The target was mercuric reductase from Bacillota, an enzyme of bacterial mercury detoxification; the sequence used may represent a single domain. Its binding site comprised a mainly helical surface and the adjoining loops, and the binder was an antibody Fv.

Target sequence: MKVTLKIEGMACGMCEAHVCETIRKAVPDAKKVKASKRKGTATFVTDQSLSKDELAKAIEETGYTCTGMDVD

Starting heavy and light variable domains: VH: QVQLQESGPGLVKPSETLSLTCSISGVSISSGFWSWIRQSPGKGLEWIGYIYNGRSTYYNPSLKSRLTISVDTSKNQFSLKITSVTAADTAVYYCASLGLDPDYESVYWGQGTPVTVSS VL: EIVLTQSPATLSVSPGGRASLSCRASQSDIDKLSWYQQKPGQAPRLVIYGDNTLATDISPRFSGSRSGTDFNLTISRMQSGDFAVYFCQQYYSIPLTFGQGTKLEIK

Backbone model:
């Protein structure tokens, strides 16, 4: 399934790499992990079920704000 | 004026632990990306790892099992430990801020400190 | 891991001339590439970030560009202080990686 997160606080390019690593830690099977400060989004693919609250918490503990999550 | 300064022993014996400290003035370590980077003739510039906002640490996978980066916010310092060193760890070690927030207009490097691993 | 391959290894340019240095990335869609200048015995100094944005206090004689996976640093009207080693560095993904350097020397 494809997951799209809406993320605020990615002020620089280092922040994009940081968000991607946070996602890989929280979702170990995540593939095609990308983040865009310009779009305010991060996307990845996983075969596992997700806890929306746990993922949002992980993002917020690293210093960003997760404002939404869409799962296709 | 933001300044970073590396300190620590310049000579370390094989199999022992390399330990360095970066002292920061002019800005708080509590925000931003604080990195260790080394440079050697054989490997060029190599990113070791960083700590973000004094909380989250990220390591180069090639070194991860031997690394610890830690912070002392009360002293405005962060440190590097590399265990089980070999001659391959001989390099000039830099601490750096890579993308200080809020503006990301400034990147600061220490002067660098040479570390030799030798019997 | 993103590999950055710089060319040429050494570039000779006369004072007042124009230099063009190349950095090729092993992955597409990188928009987080920096250029550093390093003189002997000194730490690297940031020149360009975000592919083409000048760092603070850097002369507009320096410019960066990107075409696909190819990144270029151009220096116009070369001055004595511009002869140094130049590194590209990506901060798009962890691990952060550097190119092997291009030595820019006086012809």
């Amino acid at each position: 399934m494809k997951v799209t997160l809406k993320i605020e606080g990615m002020a620089c390019g280092m922040c994009e790499a940081h968000v991607c690593e946070t996602i890989r830690k929280a979702v170990p099977d995540a593939k095609k992990v990308k983040a865009s400060k310009r779009k305010g989004t991060a996307t990845f693919v996983t075969d596992q079920s997700l806890s929306k609250d746990e993922l949002a918490k992980a993002i917020e503990e690293t210093g960003y704000t997760c404002t939404g999550m869409d799962v296709d | 004026q933001v300044q970073l300064q590396e300190s620590g022993p310049g000579l370390v014996k094989p199999s022992e632990t390399l330990s360095l400290t970066c002292s920061i003035s002019g800005v708080s370590i509590s925000s931003g990306f604080w990195s260790w980077i080394r440079q050697s003739p054989g490997k060029g510039l190599e990113w070791i790892g960083y700590i973000y906002n004094g909380r989250s640490t990220y390591y180069n996978p090639s070194l991860k099992s031997r690394l610890t980066i830690s912070v002392d916010t009360s002293k405005n310092q962060f440190s590097l430990k590399i265990t089980s060193v070999t001659a391959a760890d001989t390099a000039v070690y830099y601490c750096a801020s890579l993308g200080l927030d809020p503006d990301y207009e400034s990147v600061y490097w220490g002067q660098g400190t040479p570390v030799t691993v030798s019997s | 891991e993103i590999v950055l391959t710089q060319s040429p290894a050494t570039l000779s340019v006369s004072p007042g001339g124009r230099a063009s240095l190349s950095c090729r990335a092993s992955q597409s869609d990188i928009d987080k590439l920096s250029w550093y200048q390093q003189k002997p015995g000194q730490a690297p100094r940031l020149v360009i970030y975000g592919d083409n944005t000048l760092a603070t206090d850097i002369s507009p004689r320096f410019s960066g560009s990107r075409s696909g996976t190819d990144f270029n640093l151009t220096i116009s009207r070369m001055q004595s202080g511009d002869f140094a080693v130049y590194f590209c560095q990506q901060y798009y993904s962890i691990p952060l990686t550097f190119g092997q350097g291009t030595k820019l020397e006086i012809k």

All structures and binding outcomes described here came from computation, and none was measured. Numbering runs sequentially along each chain, with binder residues marked heavy or light and unmarked residues belonging to the target.

In the starting model, heavy F33 lay against C12, M14, C15 and H18. Heavy Y50, light Y91 and light L96 also met M14, and light Y91 reached G13. Heavy Y52 contacted H18 and Y64, while heavy Y58 hydrogen-bonded to H18 and T22 and rested on H18 and K25. Light K32 formed a salt bridge with E16, and light I94 leaned on E21. Each candidate was compared with the template, the best design up to that point.

Introducing light D31->N/K32->R/Y91->L produced a decline in predicted binding. The candidate could not be placed reliably, so its contacts were unknown. Arginine preserved the charge that had paired with E16, whereas leucine removed the ring lying over G13 and M14. That loss may have mattered, but the replacements were not separated.

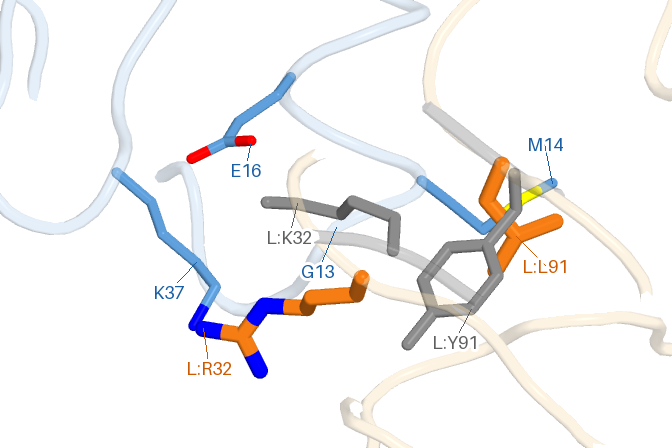
Light K32->R/Y91->L superposed on the template's pose near target G13, M14, E16 and K37, with old side chains gray, new ones orange and target residues blue. These views use one predicted model apiece and draw its polar contacts as dashes; the discussion ignores those that don't recur across predictions.

For predicted binding, heavy Y52->H/Y104->R with light A55->Q was essentially inconsequential. Heavy H52 retained the H18 contact and traded packing on Y64 for a hydrogen bond to the T62 backbone, suggesting that a smaller polar ring could serve in this CDR-H2 position. The other replaced positions had no stable target contact before or after.

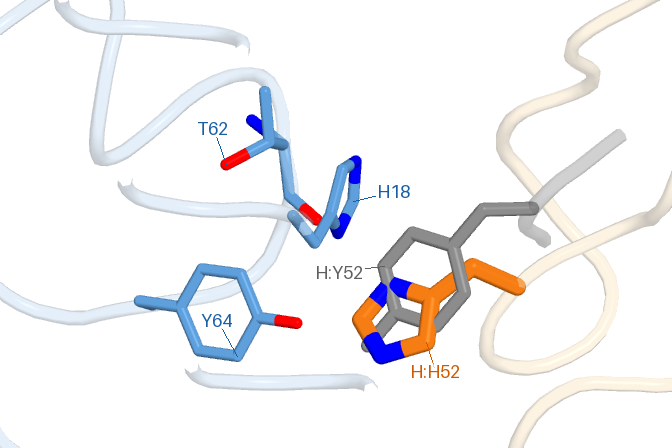
Heavy Y52->H beside target H18, T62 and Y64.

Modelled binding worsened with heavy Y52->Q and light D31->H/Y92->F, and no dependable pose emerged. Light D31 had made no lasting contact, and light Y92 had only grazed A17. Glutamine, unlike histidine, offered no ring to H18 and Y64, a plausible but unproven cause.

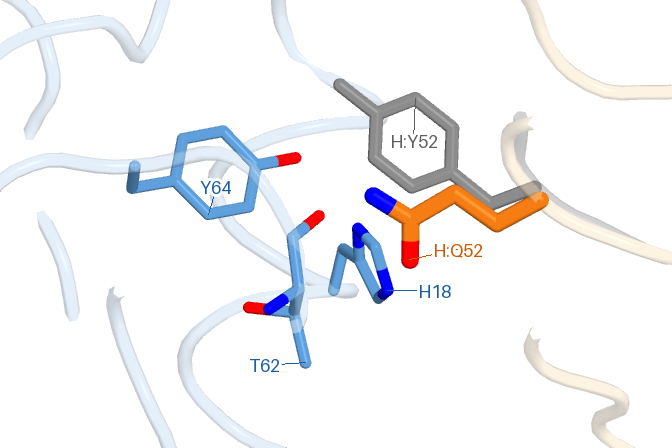
Heavy Y52->Q superposed on the template's pose near target H18, T62 and Y64.

The candidate carrying light Y91->F/Y92->E/I94->R registered a fall in predicted affinity, with its binding mode unresolved. These CDR-L3 replacements removed a hydroxyl from the ring over G13 and M14, placed an acid near a helix bearing E16 and E21, and exchanged a hydrophobic contact with E21 for a long cation. Their separate effects could not be determined.

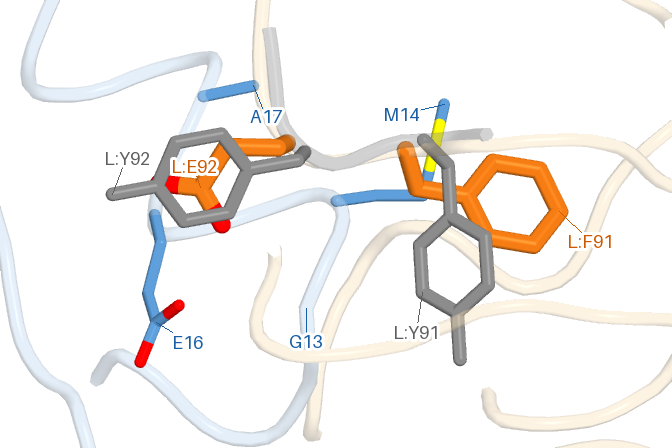
Light Y91->F/Y92->E superposed on the template's pose near target G13, M14, E16 and A17.

With heavy F33->N/D101->W/Y104->N, the modelled complex seemed more loosely bound and had no reliable geometry. Asparagine was probably a poor substitute for the CDR-H1 ring covering C12, M14, C15 and H18, a largely nonpolar patch. Tryptophan also added bulk where heavy D101 had just brushed A11 and C12.

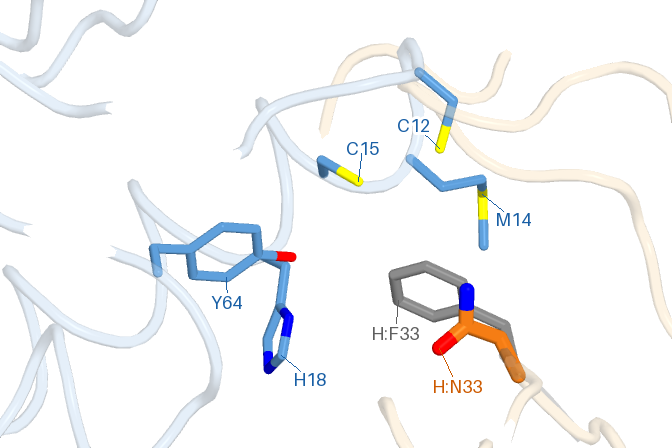
Heavy F33->N superposed on the template's pose near target C12, M14, C15, H18 and Y64.

Combining heavy F33->A/Y58->K with light I94->N lowered predicted binding and left the pose uncertain. Alanine offered little surface to the patch around M14, lysine put a positive charge where tyrosine had lain against K25, and asparagine made the residue facing E21 polar. Any of these could have contributed.

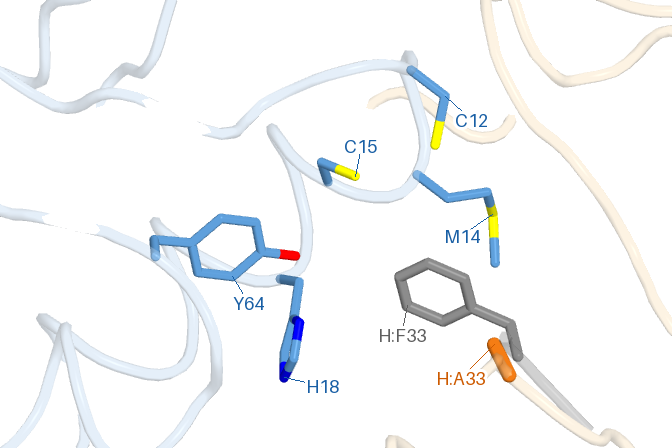
Heavy F33->A superposed on the template's pose near target C12, M14, C15, H18 and Y64.

Heavy R55->K/Y58->N with light I94->K was harmful to predicted binding, and the candidate could not be positioned with confidence. The first replacement was conservative, at a residue only skirting E61. Asparagine at heavy 58 was probably too short to reproduce the tyrosine's packing and hydrogen bonds, although the lysine introduced opposite E21 may also have played a part.

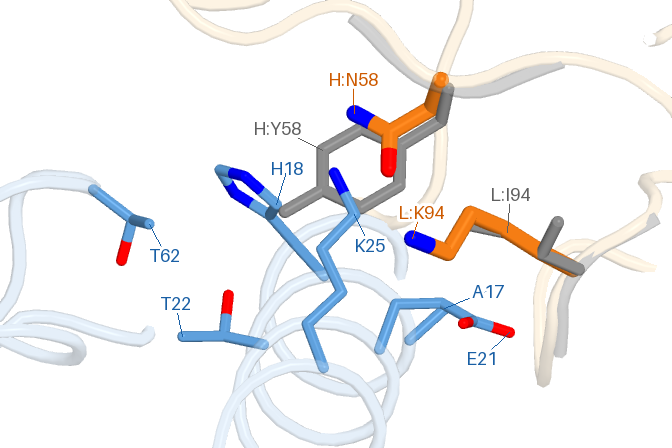
Heavy Y58->N and light I94->K superposed on the template's pose near target H18, E21, T22 and K25.

Computed binding also worsened with heavy F33->K/Y104->M and light L96->W. Without a trustworthy pose, only general chemistry could be invoked: burying a lysine against the cysteines and M14 would be costly, and tryptophan might have crowded the space that light L96 occupied beside M14.

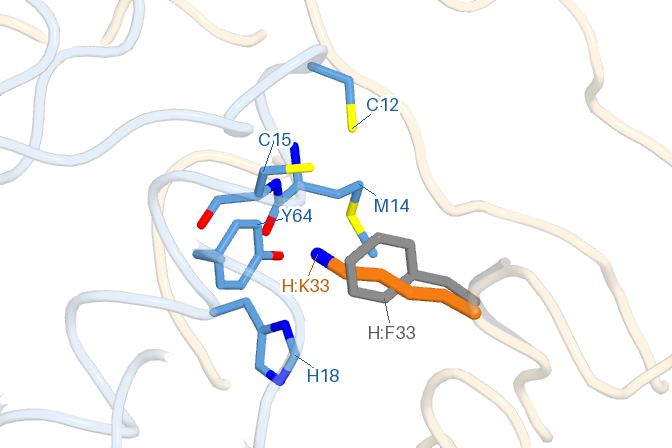
Heavy F33->K superposed on the template's pose near target C12, M14, C15, H18 and Y64.

Predicted affinity was about level for heavy F33->L/L98->Y with light I94->R, although the pose shifted. Heavy L33 kept only M14, against which heavy Y98 now packed more fully than the leucine had. Light R94 lay against E21 but close to the like-charged K25. Heavy Y52 left H18 and hydrogen-bonded to the G9 backbone, and heavy E105 bonded to that of G13. A smaller hydrophobic residue at heavy 33 thus appeared tolerable, perhaps with compensation from these new contacts.

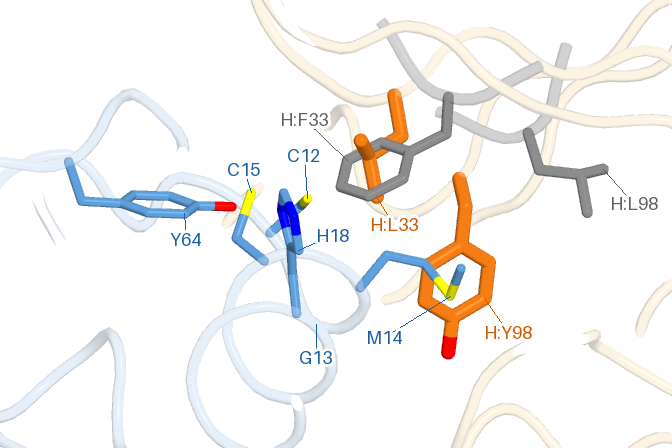
Heavy F33->L/L98->Y beside target C12, G13, M14, C15, H18 and Y64.

With heavy Y52->H/S56->I/V107->T, the modelled complex seemed about as tightly bound as the template. Histidine this time preserved contact with both H18 and Y64. Heavy I56 packed against E61 and T62, where serine had barely reached H18 and T62, but the added surface brought no net gain. Heavy 107 stayed out of contact, and the starting design remained the template.

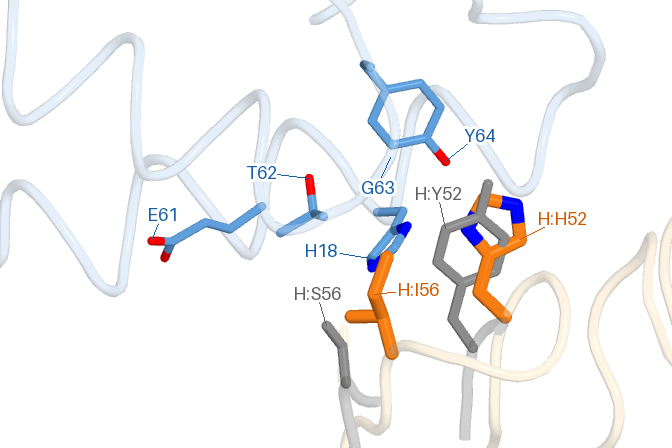
Heavy Y52->H/S56->I beside target H18, E61, T62, G63 and Y64.

Introducing heavy Y50->L/Y58->D with light D31->N reduced predicted binding and yielded no well-defined complex. The candidate lacked both a ring that had met M14 and one that had engaged H18, T22 and K25. Aspartate at heavy 58, like lysine and asparagine, appeared in a weaker candidate, though never as the sole replacement.

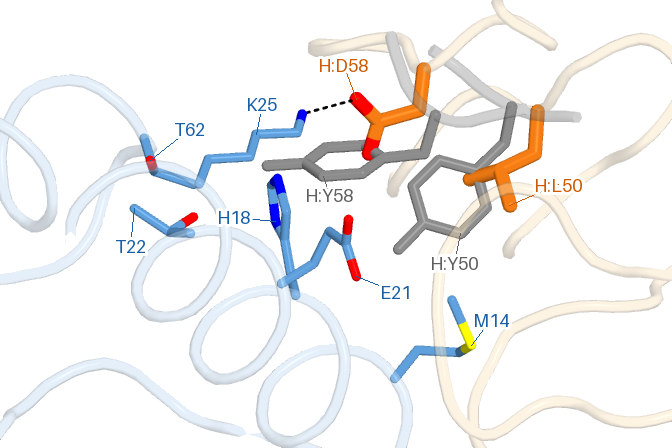
Heavy Y50->L/Y58->D superposed on the template's pose near target M14, H18, E21, T22 and K25.

For predicted binding, light K32->F alone was strongly beneficial. This CDR-L1 residue gave up its salt bridge with E16 and instead packed across E16, A17 and C20. A broad nonpolar face presumably suited this side of the helix better than a flexible cation, since exposed salt bridges often contribute little. Heavy Y52 gained a hydrogen bond to Y64, light Y91 reached A17, and light I94 exchanged packing on E21 for a backbone hydrogen bond to it. Heavy Y58 ceased packing on H18, as did light L96 on M14. This candidate became the template.

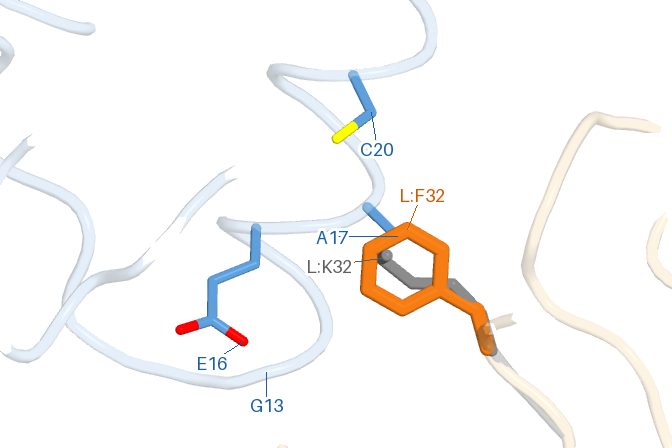
Light K32->F beside target G13, E16, A17 and C20, with the earlier binder superposed on the new pose.

Modelled binding improved with heavy N53->Q and light I94->T/L96->Y, and all were carried forward. Light T94 kept the backbone bond to E21 and added packing and a side-chain hydrogen bond, as befits a small hydroxyl facing a carboxylate. Light Y96 restored contact with M14, while heavy Q53 only skimmed G63. Heavy Y104 settled against G13 and M14, but heavy F33 lost C15 and heavy Y58 lost its bond to H18. The gain could not be assigned to one replacement.

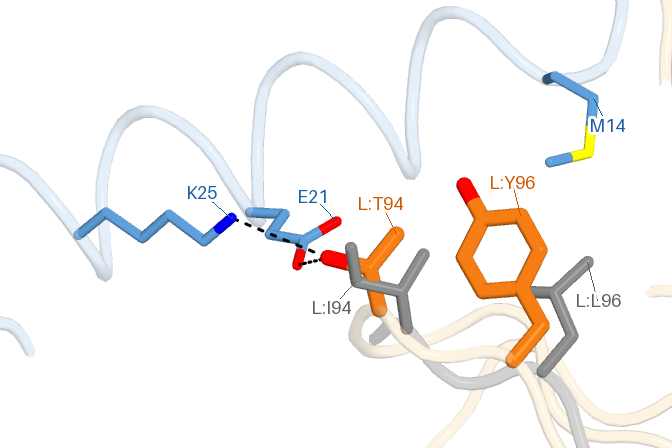
Light I94->T/L96->Y beside target M14, E21 and K25.

Predicted affinity rose for heavy W34->Q/Y104->D with light A55->Q, which became the next template. None of the new side chains made a stable target contact, and heavy 104 relinquished G13 and M14. However, heavy F33 regained C15, heavy Y50 packed against M14, and heavy L98 met C12. The benefit may have been indirect, through reseating of the loops; the replaced residues' own contacts did not explain it.

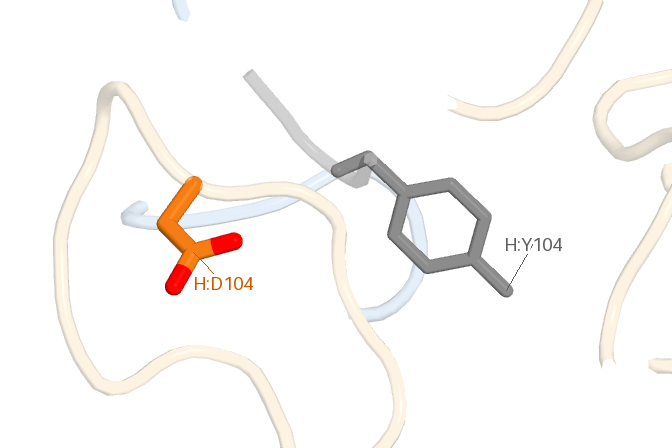
Heavy Y104->D, with the earlier binder superposed on the new pose and no target residue near enough to be drawn.

With heavy D103->E, the modelled complex seemed just as tightly bound, and the template was kept. Neither acid at this CDR-H3 position held a contact with the target. Nearby heavy E105 lost its hydrogen bond to the G13 backbone at no evident cost.

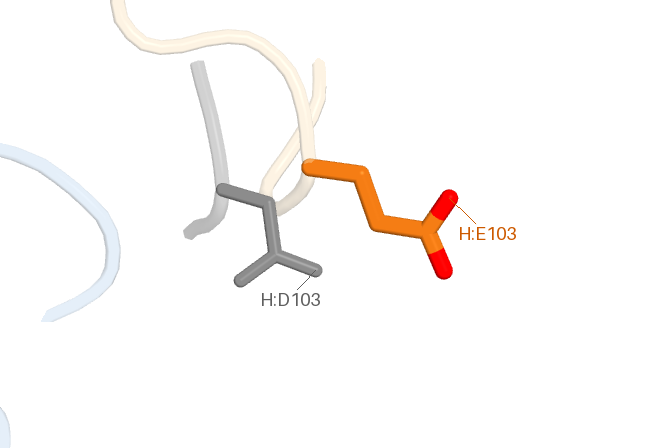
Heavy D103->E, with the earlier binder superposed on the new pose and no target residue within drawing range.

Introducing heavy I29->V/D103->E with light Y96->L improved predicted binding, and the candidate replaced the template. The restored leucine only brushed M14, and neither heavy replacement contacted the target. Heavy Y58 recovered its packing and hydrogen bond with H18 and heavy L100 reached A11, while heavy F33 lost C12. Because heavy D103->E had been neutral alone, the other replacements or the combination probably accounted for the gain. The tyrosine at light 96 was evidently dispensable.

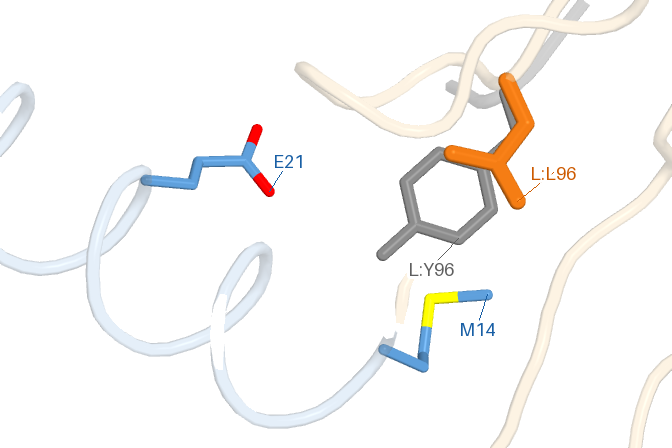
Light Y96->L beside target M14 and E21.

Light Y92->I alone was severely harmful to predicted binding. In this template the tyrosine lay against R24 and hydrogen-bonded to it through its backbone. Isoleucine lost both interactions and made only glancing contact with A17, E21 and R24. A flat ring probably accommodated the arginine better, and a branched side chain may also have displaced the loop backbone.

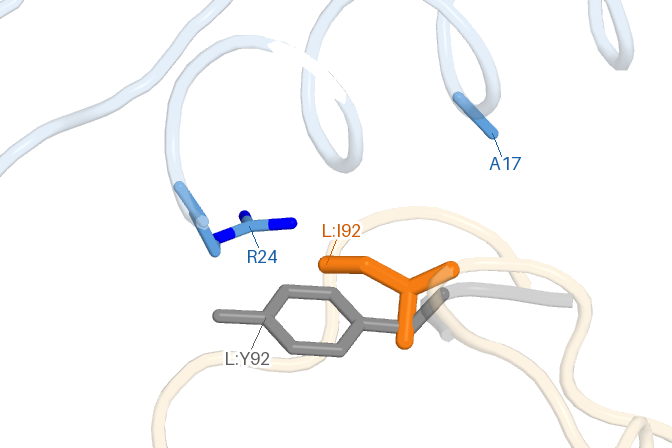
Light Y92->I beside target A17 and R24.

Computed binding worsened sharply with heavy Y52->W and light F32->I/Y91->R. Heavy W52 kept H18 and Y64, added C15, and hydrogen-bonded to the T62 backbone instead of Y64. Light I32 lost the packing on E16, A17 and C20, and light R91 retained M14 but not A17. Heavy P102 gained A11, while heavy L98 and L100 lost C12 and A11, respectively. Removal of the light-chain rings from the helix was the likeliest cause, although no replacement was isolated.

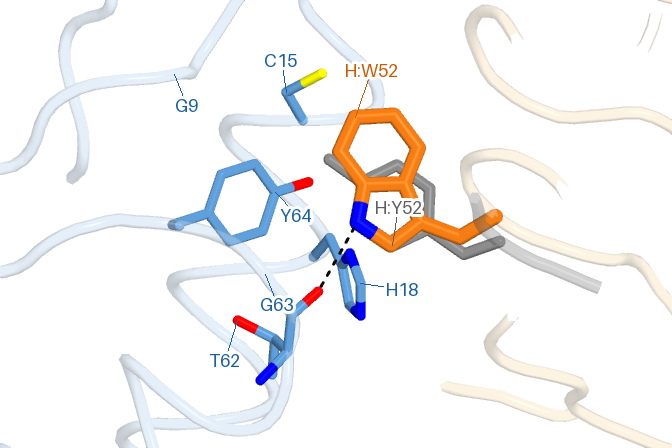
Heavy Y52->W beside target G9, C15, H18, T62, G63 and Y64.

The best design overall was therefore the last template, which had a confidently modelled interface and was predicted to bind far better than the start. It carried heavy I29->V/W34->Q/N53->Q/D103->E/Y104->D and light K32->F/A55->Q/I94->T.

Final sequences: VH: QVQLQESGPGLVKPSETLSLTCSISGVSVSSGFQSWIRQSPGKGLEWIGYIYQGRSTYYNPSLKSRLTISVDTSKNQFSLKITSVTAADTAVYYCASLGLDPEDESVYWGQGTPVTVSS VL: EIVLTQSPATLSVSPGGRASLSCRASQSDIDFLSWYQQKPGQAPRLVIYGDNTLQTDISPRFSGSRSGTDFNLTISRMQSGDFAVYFCQQYYSTPLTFGQGTKLEIK

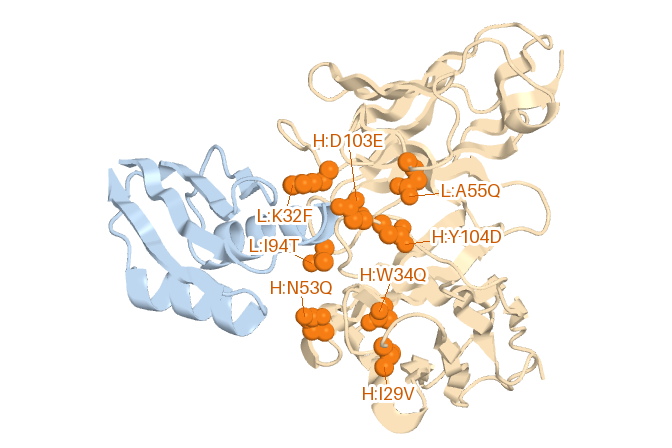
The whole final complex, with the target pale blue, the binder pale orange and side chains differing from the start shown as orange spheres.

Taken together, the predictions favored aromatic cover of the target's helical face. The firmest evidence, from single replacements, supported phenylalanine over lysine at light 32, facing E16, A17 and C20, and tyrosine over isoleucine at light 92, facing R24. The region around A11, C12, M14 and C15 suited hydrophobic partners, supplied by heavy F33, L98 and L100 and light Y91. H18 was served by heavy Y58 and by a ring at heavy 52, where tyrosine also bonded to Y64 and histidine was tolerated. Polar contacts completed the interface, with the hydroxyl of light T94 at E21 and the carboxylate of heavy E105 at K37 and the G13 backbone.

The predictions disfavored small, polar or charged residues at heavy 33, loss of the tyrosines at heavy 58 and light 91, and isoleucine at light 32 or 92. Apart from light 92, these cautions rested on combined replacements and were correspondingly less certain.